Designing a minibinder against a Nocardia huaxiensis DUF4254 protein

The target is a DUF4254 domain-containing protein from Nocardia huaxiensis: MKLSSELWADHRRRRLEPPAPTESAFPTGEALLSAIRNHHIDDHPLTRYANKLGTVHRLLLKIPGTRTMLGIERVELIHAIDSWARTGDPTRQSCGSLGARIDLIAETQVRAYHLLMSEDPGDPRVHAAWHDLAQLVDDYTCATAESAS

The starting minibinder is: MSSSGSFLRLLKYFLRIWRRFFRNSRNNPKLKEDFQKLKEAFRRVQETGSAEDARKFVEAAREFAEEMER

Predicted starting complex, target first:
Amino acid sequence: MKLSSELWADHRRRRLEPPAPTESAFPTGEALLSAIRNHHIDDHPLTRYANKLGTVHRLLLKIPGTRTMLGIERVELIHAIDSWARTGDPTRQSCGSLGARIDLIAETQVRAYHLLMSEDPGDPRVHAAWHDLAQLVDDYTCATAESAS
Amino acid sequence: MSSSGSFLRLLKYFLRIWRRFFRNSRNNPKLKEDFQKLKEAFRRVQETGSAEDARKFVEAAREFAEEMER
Repeated sequence: MKLSSELWADHRRRRLEPPAPTESAFPTGEALLSAIRNHHIDDHPLTRYANKLGTVHRLLLKIPGTRTMLGIERVELIHAIDSWARTGDPTRQSCGSLGARIDLIAETQVRAYHLLMSEDPGDPRVHAAWHDLAQLVDDYTCATAESAS
Repeated sequence: MSSSGSFLRLLKYFLRIWRRFFRNSRNNPKLKEDFQKLKEAFRRVQETGSAEDARKFVEAAREFAEEMER
């Protein structure tokens, strides 16, 4: 039985693996998108806020009568993201509001999906919405990579 | 546990195919029909996030791109 020596070697190898990312690291653009879609939510403040922004934007499409209340929640989430950025390492400060940037990603993903489901695949506005999403995520990735270095 | 980098890569691939479809296939009703199937496959990737739906999308996209080259 190979139980003790191989299990011990596997245990040591796992203990020598790089530590998990700290909360001070920025989530990847993929992690934000996954959280916005409500698929997988890392244990990080920004992915949790992005998940909530995704829900807010979906509800804004579904229930227009709640626009005022959801607008307040949206602004509070943007502010929470900006507070996280402000209270952390000063190098987290990127050009503009990180909260506004993540909010725009969430809004754009929700809108692009809605357009894809609603209609005419030949409408150039549908392609433009998905292109905008990809660009926004790339911009986030570049901005947070510069801040981390 | 899905590949963490796969959705954005799939989206960029879809956008590249979509742009070529717009440019080159506006008068081809068969390709219009097949593009609707590709759109539906991408929709499922967005909805489920599953590796199976991602594989189905990649396969459909590859076949569609080959069809456009004919």

None of these binders has been made or tested, so every structure and outcome is computed rather than measured.

The first step is Phe21→Trp, in binder helix 1, where phenylalanine has no lasting contact with the target. Does the variant retain less affinity than the template, meaning the best design so far? No, it is predicted to hold far more, and becomes the template. Trp21 rests on target loop residues Pro121 and Gly122, probably because its larger ring reaches farther. Binder Lys32 also gains a salt bridge with target Asp120.

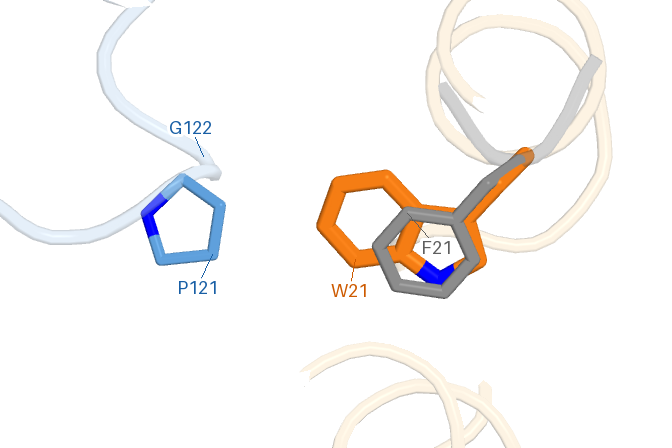
Phe21→Trp, with the old side chain gray, the new one orange, and target Pro121 and Gly122 blue. The close-ups each come from a single predicted structure, whose polar contacts are dashed; the text counts only contacts that most of the models share.

Binder Phe42, in helix 2, lies against target Leu116 and Trp130. Does Phe42→Leu lose or gain affinity? It loses a great deal of predicted affinity. No reliable pose emerges, which suggests that the aromatic ring helps seat the binder.

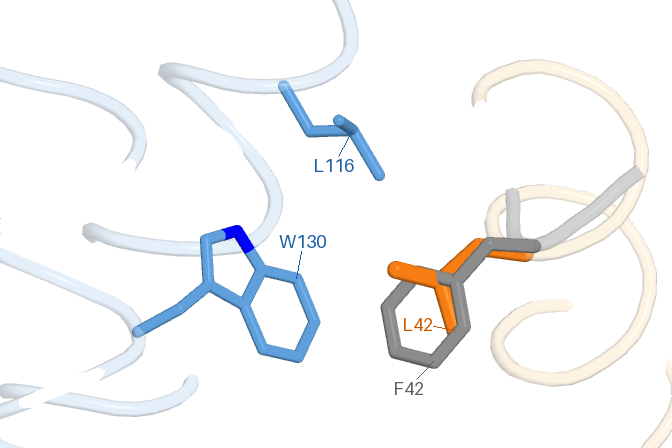
Phe42→Leu beside target Leu116 and Trp130.

In helix 1, binder Phe7 touches target Leu33, Arg37 and Trp130 and shares a backbone hydrogen bond with Glu30. Is Phe7→Trp affinity-enhancing, reducing or neutral? Strongly reducing, by prediction. Tryptophan meets target Glu30, Leu33 and Trp130 but gives up Arg37 and the hydrogen bond, perhaps because it is too bulky to sit the same way.

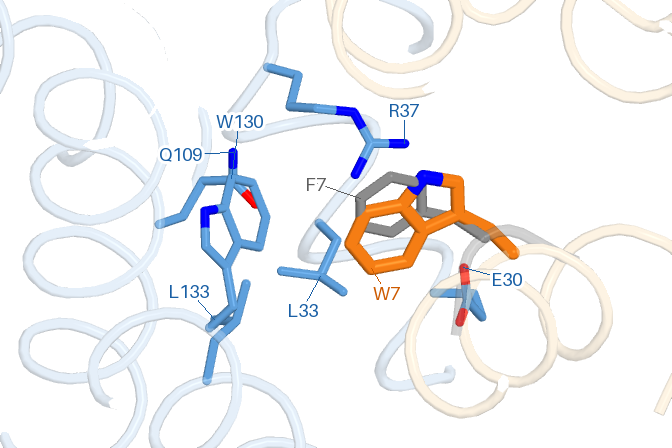
Phe7→Trp among target Glu30, Leu33, Arg37 and Trp130.

Binder Trp18, in helix 1, contacts target Leu116, Pro121, Val126, His127 and Trp130, and hydrogen-bonds to the Pro121 backbone. Does Trp18→Gln make a better, worse or equivalent binder? A far worse one is predicted. Glutamine reaches only target His127, and its hydrogen bond there apparently cannot replace a broad nonpolar surface.

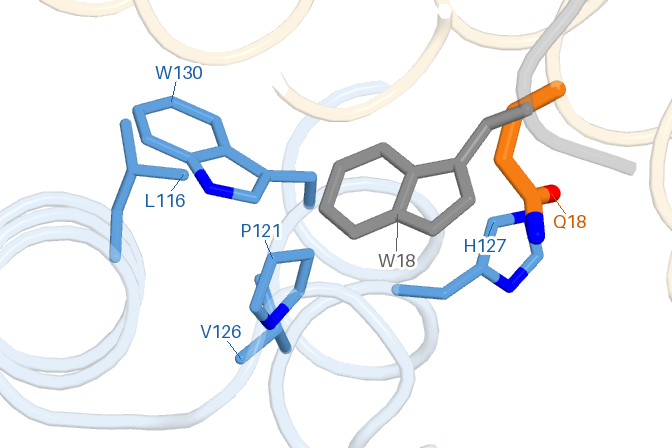
Trp18→Gln with target Leu116, Pro121, Val126, His127 and Trp130.

A turn along, binder Phe22 leans on target Gly122. Does Phe22→His retain less affinity? Yes, it is expected to retain less. Histidine keeps that contact and hydrogen-bonds to the glycine's backbone, but binder Trp21 loses touch with the same glycine, which may outweigh the new bond.

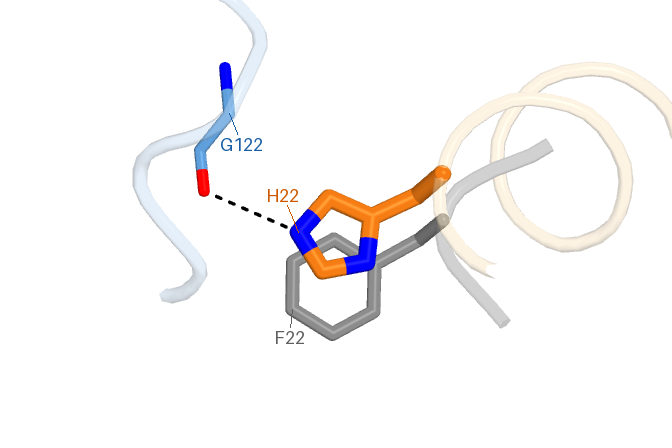
Phe22→His next to target Gly122.

Lys32→Met replaces the binder's helix 2 lysine that pairs with target Asp120. Can you tell whether affinity is lost or gained? Neither, in the prediction, so the template keeps lysine. Methionine only grazes target Asp120 and Pro121, suggesting that the salt bridge contributes little.

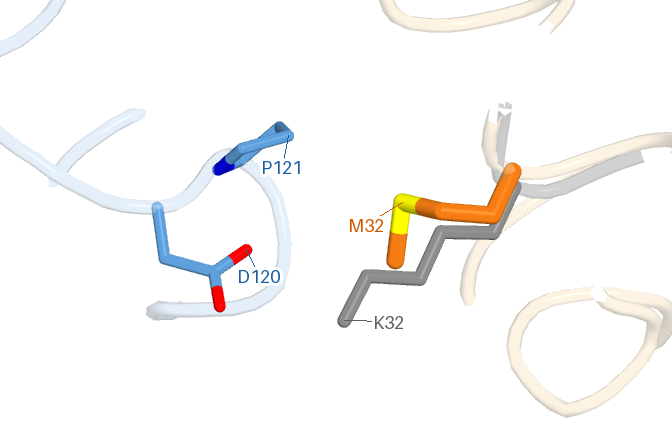
Lys32→Met near target Asp120 and Pro121.

Binder Arg19, in helix 1, just brushes target His127. How would you categorise Arg19→Val? It reduces predicted affinity. Valine settles against that histidine and the binder shifts on the target, so the closer contact may come at the expense of the overall fit.

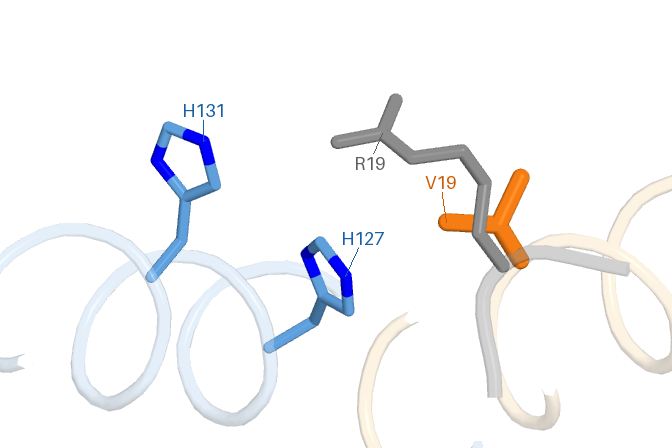
Arg19→Val with target His127 and His131.

Binder Val58 sits in helix 3, with no persistent target contact. Is Val58→Ala better, worse or equivalent? It is modelled as a better binder and becomes the template. Alanine has no persistent contact either, although binder Glu47 regains a contact with target Tyr113 that disappeared in the first step. The contacts do not readily explain the gain.

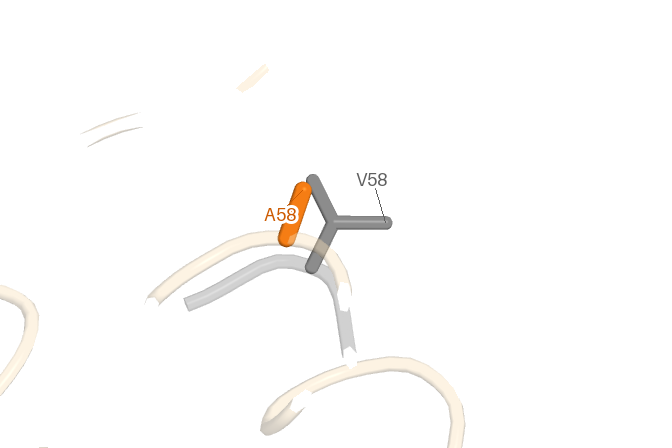
Val58→Ala, with no target residue near enough to draw.

Binder Leu8, in helix 1, touches target Ala134 and Val137 and has a backbone hydrogen bond with Glu30. Does Leu8→Ile retain less affinity? No, predicted affinity is about the same, and leucine stays. Isoleucine trades target Ala134 for packing against Glu30 and Leu33, apparently an even exchange.

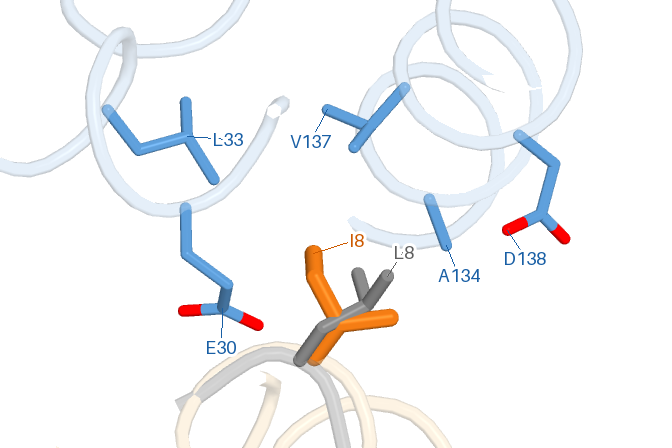
Leu8→Ile among target Glu30, Leu33, Ala134 and Val137.

Return to binder Phe42 and its target neighbours Leu116 and Trp130. Does Phe42→His gain or lose affinity? The computed loss is large. Histidine finds no stable contact, and the binder adopts a different pose. Taken with leucine, this suggests the site needs a side chain that is both aromatic and nonpolar.

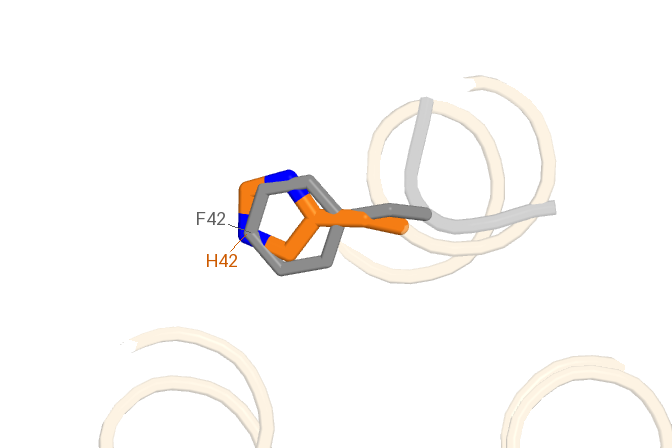
Phe42→His, with the old binder laid onto the new pose and no target residue near enough to draw.

Leu8→Phe puts a ring where the binder's leucine meets target Ala134 and Val137. Does it enhance affinity, reduce it or leave it alone? It reduces modelled affinity. Phenylalanine keeps the old contacts and also presses on target Glu30 and Asp138, whose charges may be poor company for a wholly nonpolar ring.

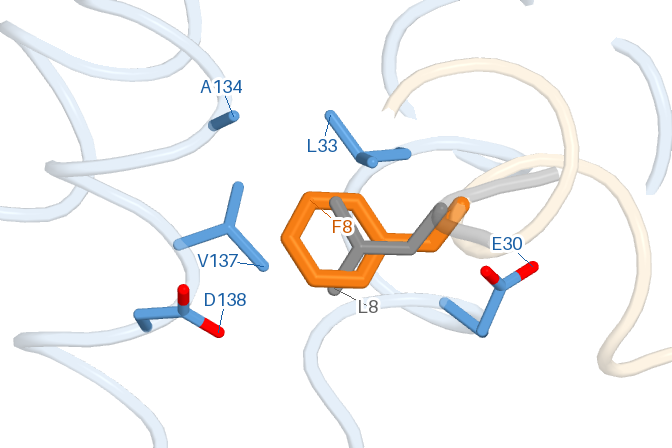
Leu8→Phe with target Glu30, Ala134, Val137 and Asp138.

Binder Gln46, in helix 2, touches target Tyr113 and Trp130, hydrogen-bonds to Gln109 and has a backbone hydrogen bond with His39. How do you rate Gln46→Tyr? It is a better binder by prediction, and is carried forward. Tyrosine packs against target Arg37, Gln109, Tyr113 and Trp130 and keeps the His39 bond. That wider coverage probably outweighs the lost Gln109 bond and the contacts that binder Lys39 and Phe42 give up.

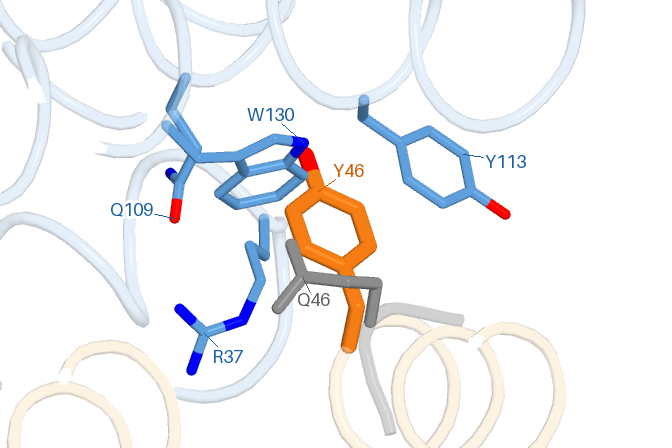
Gln46→Tyr among target Arg37, Gln109, Tyr113 and Trp130.

Binder Lys39, also in helix 2, lies against target Leu116. Does Lys39→Ser hold less affinity than the template? No, it is predicted to hold about as much, and lysine stays. Serine touches target Pro121 instead, while binder Trp18 exchanges target Leu116 and Pro121 for Gly122 and Pro124. Gains and losses seem to cancel.

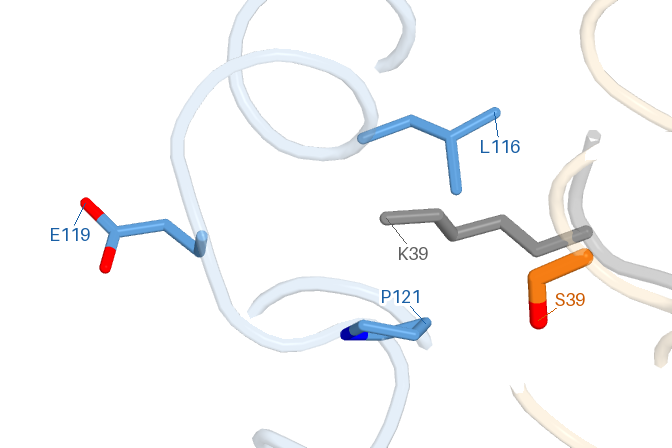
Lys39→Ser near target Leu116, Glu119 and Pro121.

Consider Leu8→Tyr, again where the binder meets target Ala134 and Val137. Would you expect a loss or a gain? Predicted affinity hardly moves, and the template is unchanged. Tyrosine adds contact with target Leu33 and hydrogen-bonds to Asp138 and the Ala134 backbone. Its hydroxyl may offset the cost seen with phenylalanine.

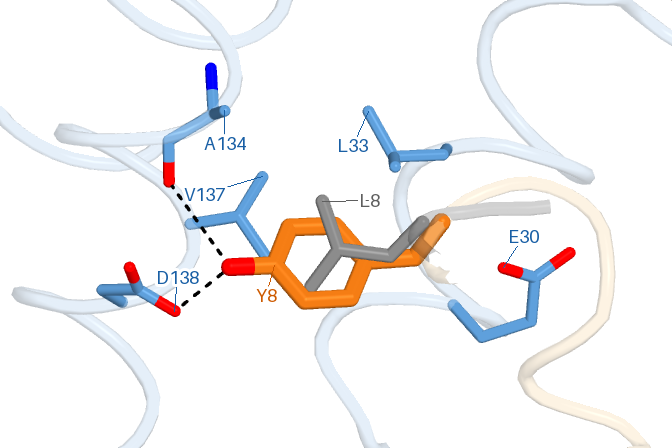
Leu8→Tyr with target Leu33, Ala134, Val137 and Asp138.

Tyr46→Phe removes the hydroxyl from the binder ring that touches target Arg37, Gln109, Tyr113 and Trp130. Is that enhancing, reducing or neutral? It is computed to be about neutral, so tyrosine remains. Phenylalanine makes the same contacts, which implies that the ring does the work.

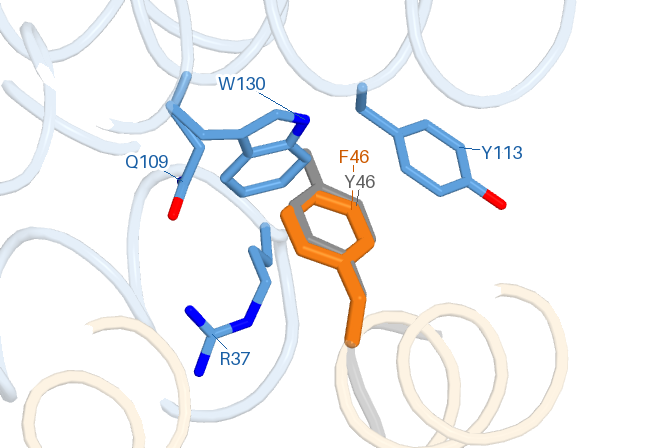
Tyr46→Phe among target Arg37, Gln109, Tyr113 and Trp130.

Binder Leu11, in helix 1, rests on target Trp130 and Ala134. Is Leu11→Phe better, worse or equivalent? It is predicted to bind far worse. The ring keeps target Trp130 but swaps Ala134 for Leu133, and binder Leu8, Leu15 and Trp18 each lose an interaction. The extra bulk probably disturbs the fit along the helix.

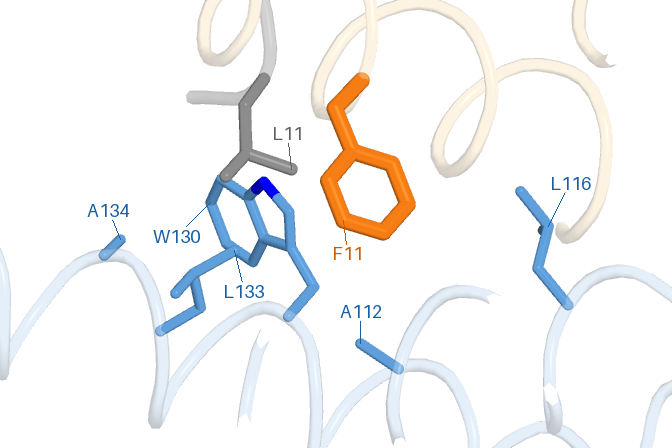
Leu11→Phe beside target Trp130, Leu133 and Ala134.

One turn on, binder Leu15 touches target His127, Trp130 and His131, with a backbone hydrogen bond to His127. Does Leu15→Tyr retain less affinity? Yes, far less is predicted. Tyrosine loses target His131 and the hydrogen bond, while binder Trp18 parts from target Trp130 and binder Trp21 from target Gly122. Here too, a ring seems too large.

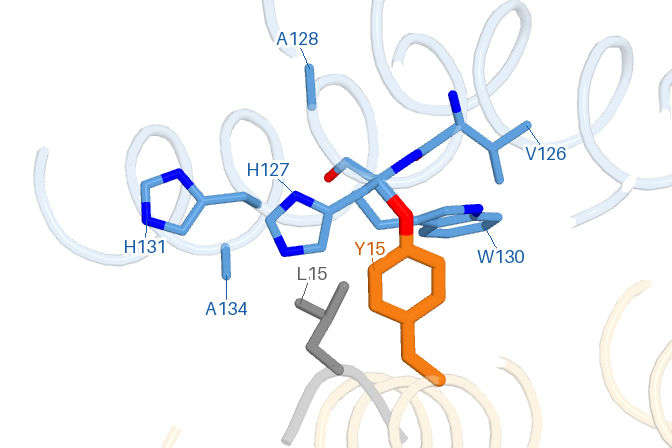
Leu15→Tyr with target His127, Trp130 and His131.

In the present template, binder Phe7 touches target Arg37 and Trp130 and keeps its backbone bond with Glu30. Does Phe7→His lose or gain affinity? Predicted affinity falls steeply. Histidine hydrogen-bonds to target Arg37 but loses Trp130 and Glu30. Since tryptophan also fares badly, both size and nonpolar character appear to matter.

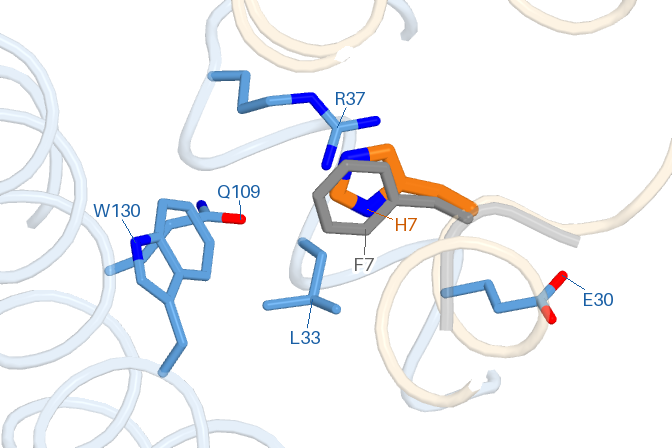
Phe7→His near target Glu30, Arg37 and Trp130.

Leu8→His brings a polar ring to the binder's contact with target Ala134 and Val137. Does it enhance affinity, reduce it or neither? It is roughly neutral in the prediction, and leucine stays. Histidine preserves those contacts and, like tyrosine, hydrogen-bonds to the target's Ala134 backbone, which may be what makes a ring acceptable here.

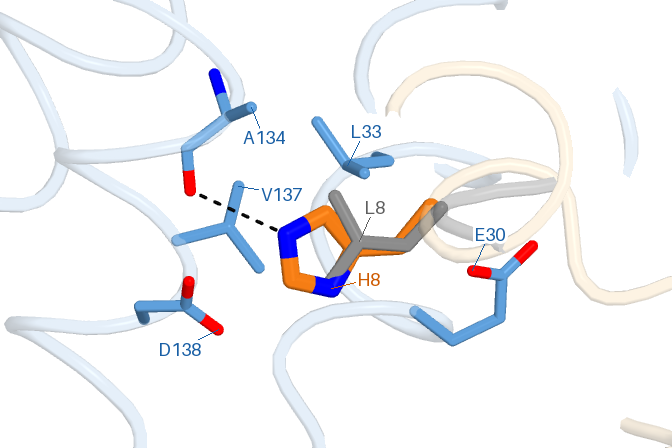
Leu8→His with target Glu30, Ala134 and Val137.

The best design carries Phe21→Trp, Val58→Ala and Gln46→Tyr, and is predicted to bind far better than the start, with a confidently modelled interface. Its sequence is: MSSSGSFLRLLKYFLRIWRRWFRNSRNNPKLKEDFQKLKEAFRRVYETGSAEDARKFAEAAREFAEEMER

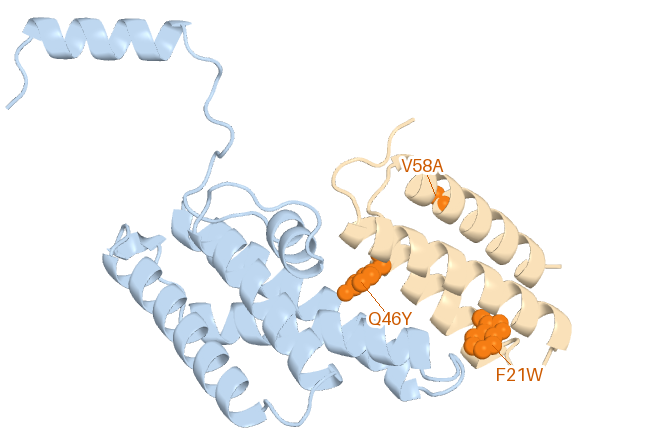
The final complex, with the target pale blue, the binder pale orange and the side chains that differ from the start as orange spheres.

What, then, does this target want? The predictions favor a closely fitted nonpolar surface around target Trp130, built from binder Phe7, Leu11, Leu15, Trp18 and Phe42, with tyrosine or phenylalanine at position 46. At the target's Pro121 and Gly122 loop, they favor binder Trp21 and Phe22. Away from the interface they prefer alanine to valine at binder position 58, for reasons that remain unclear.

The predictions leave more freedom at binder position 8, which accepts leucine, isoleucine or a ring able to hydrogen-bond, and at 32 and 39, where either lysine can be replaced. They argue against phenylalanine at 8, valine at 19, leucine at 42, bulkier side chains at 7, 11 and 15, and polar replacements for the rings at 7, 18, 22 and 42, even where these bring a new hydrogen bond.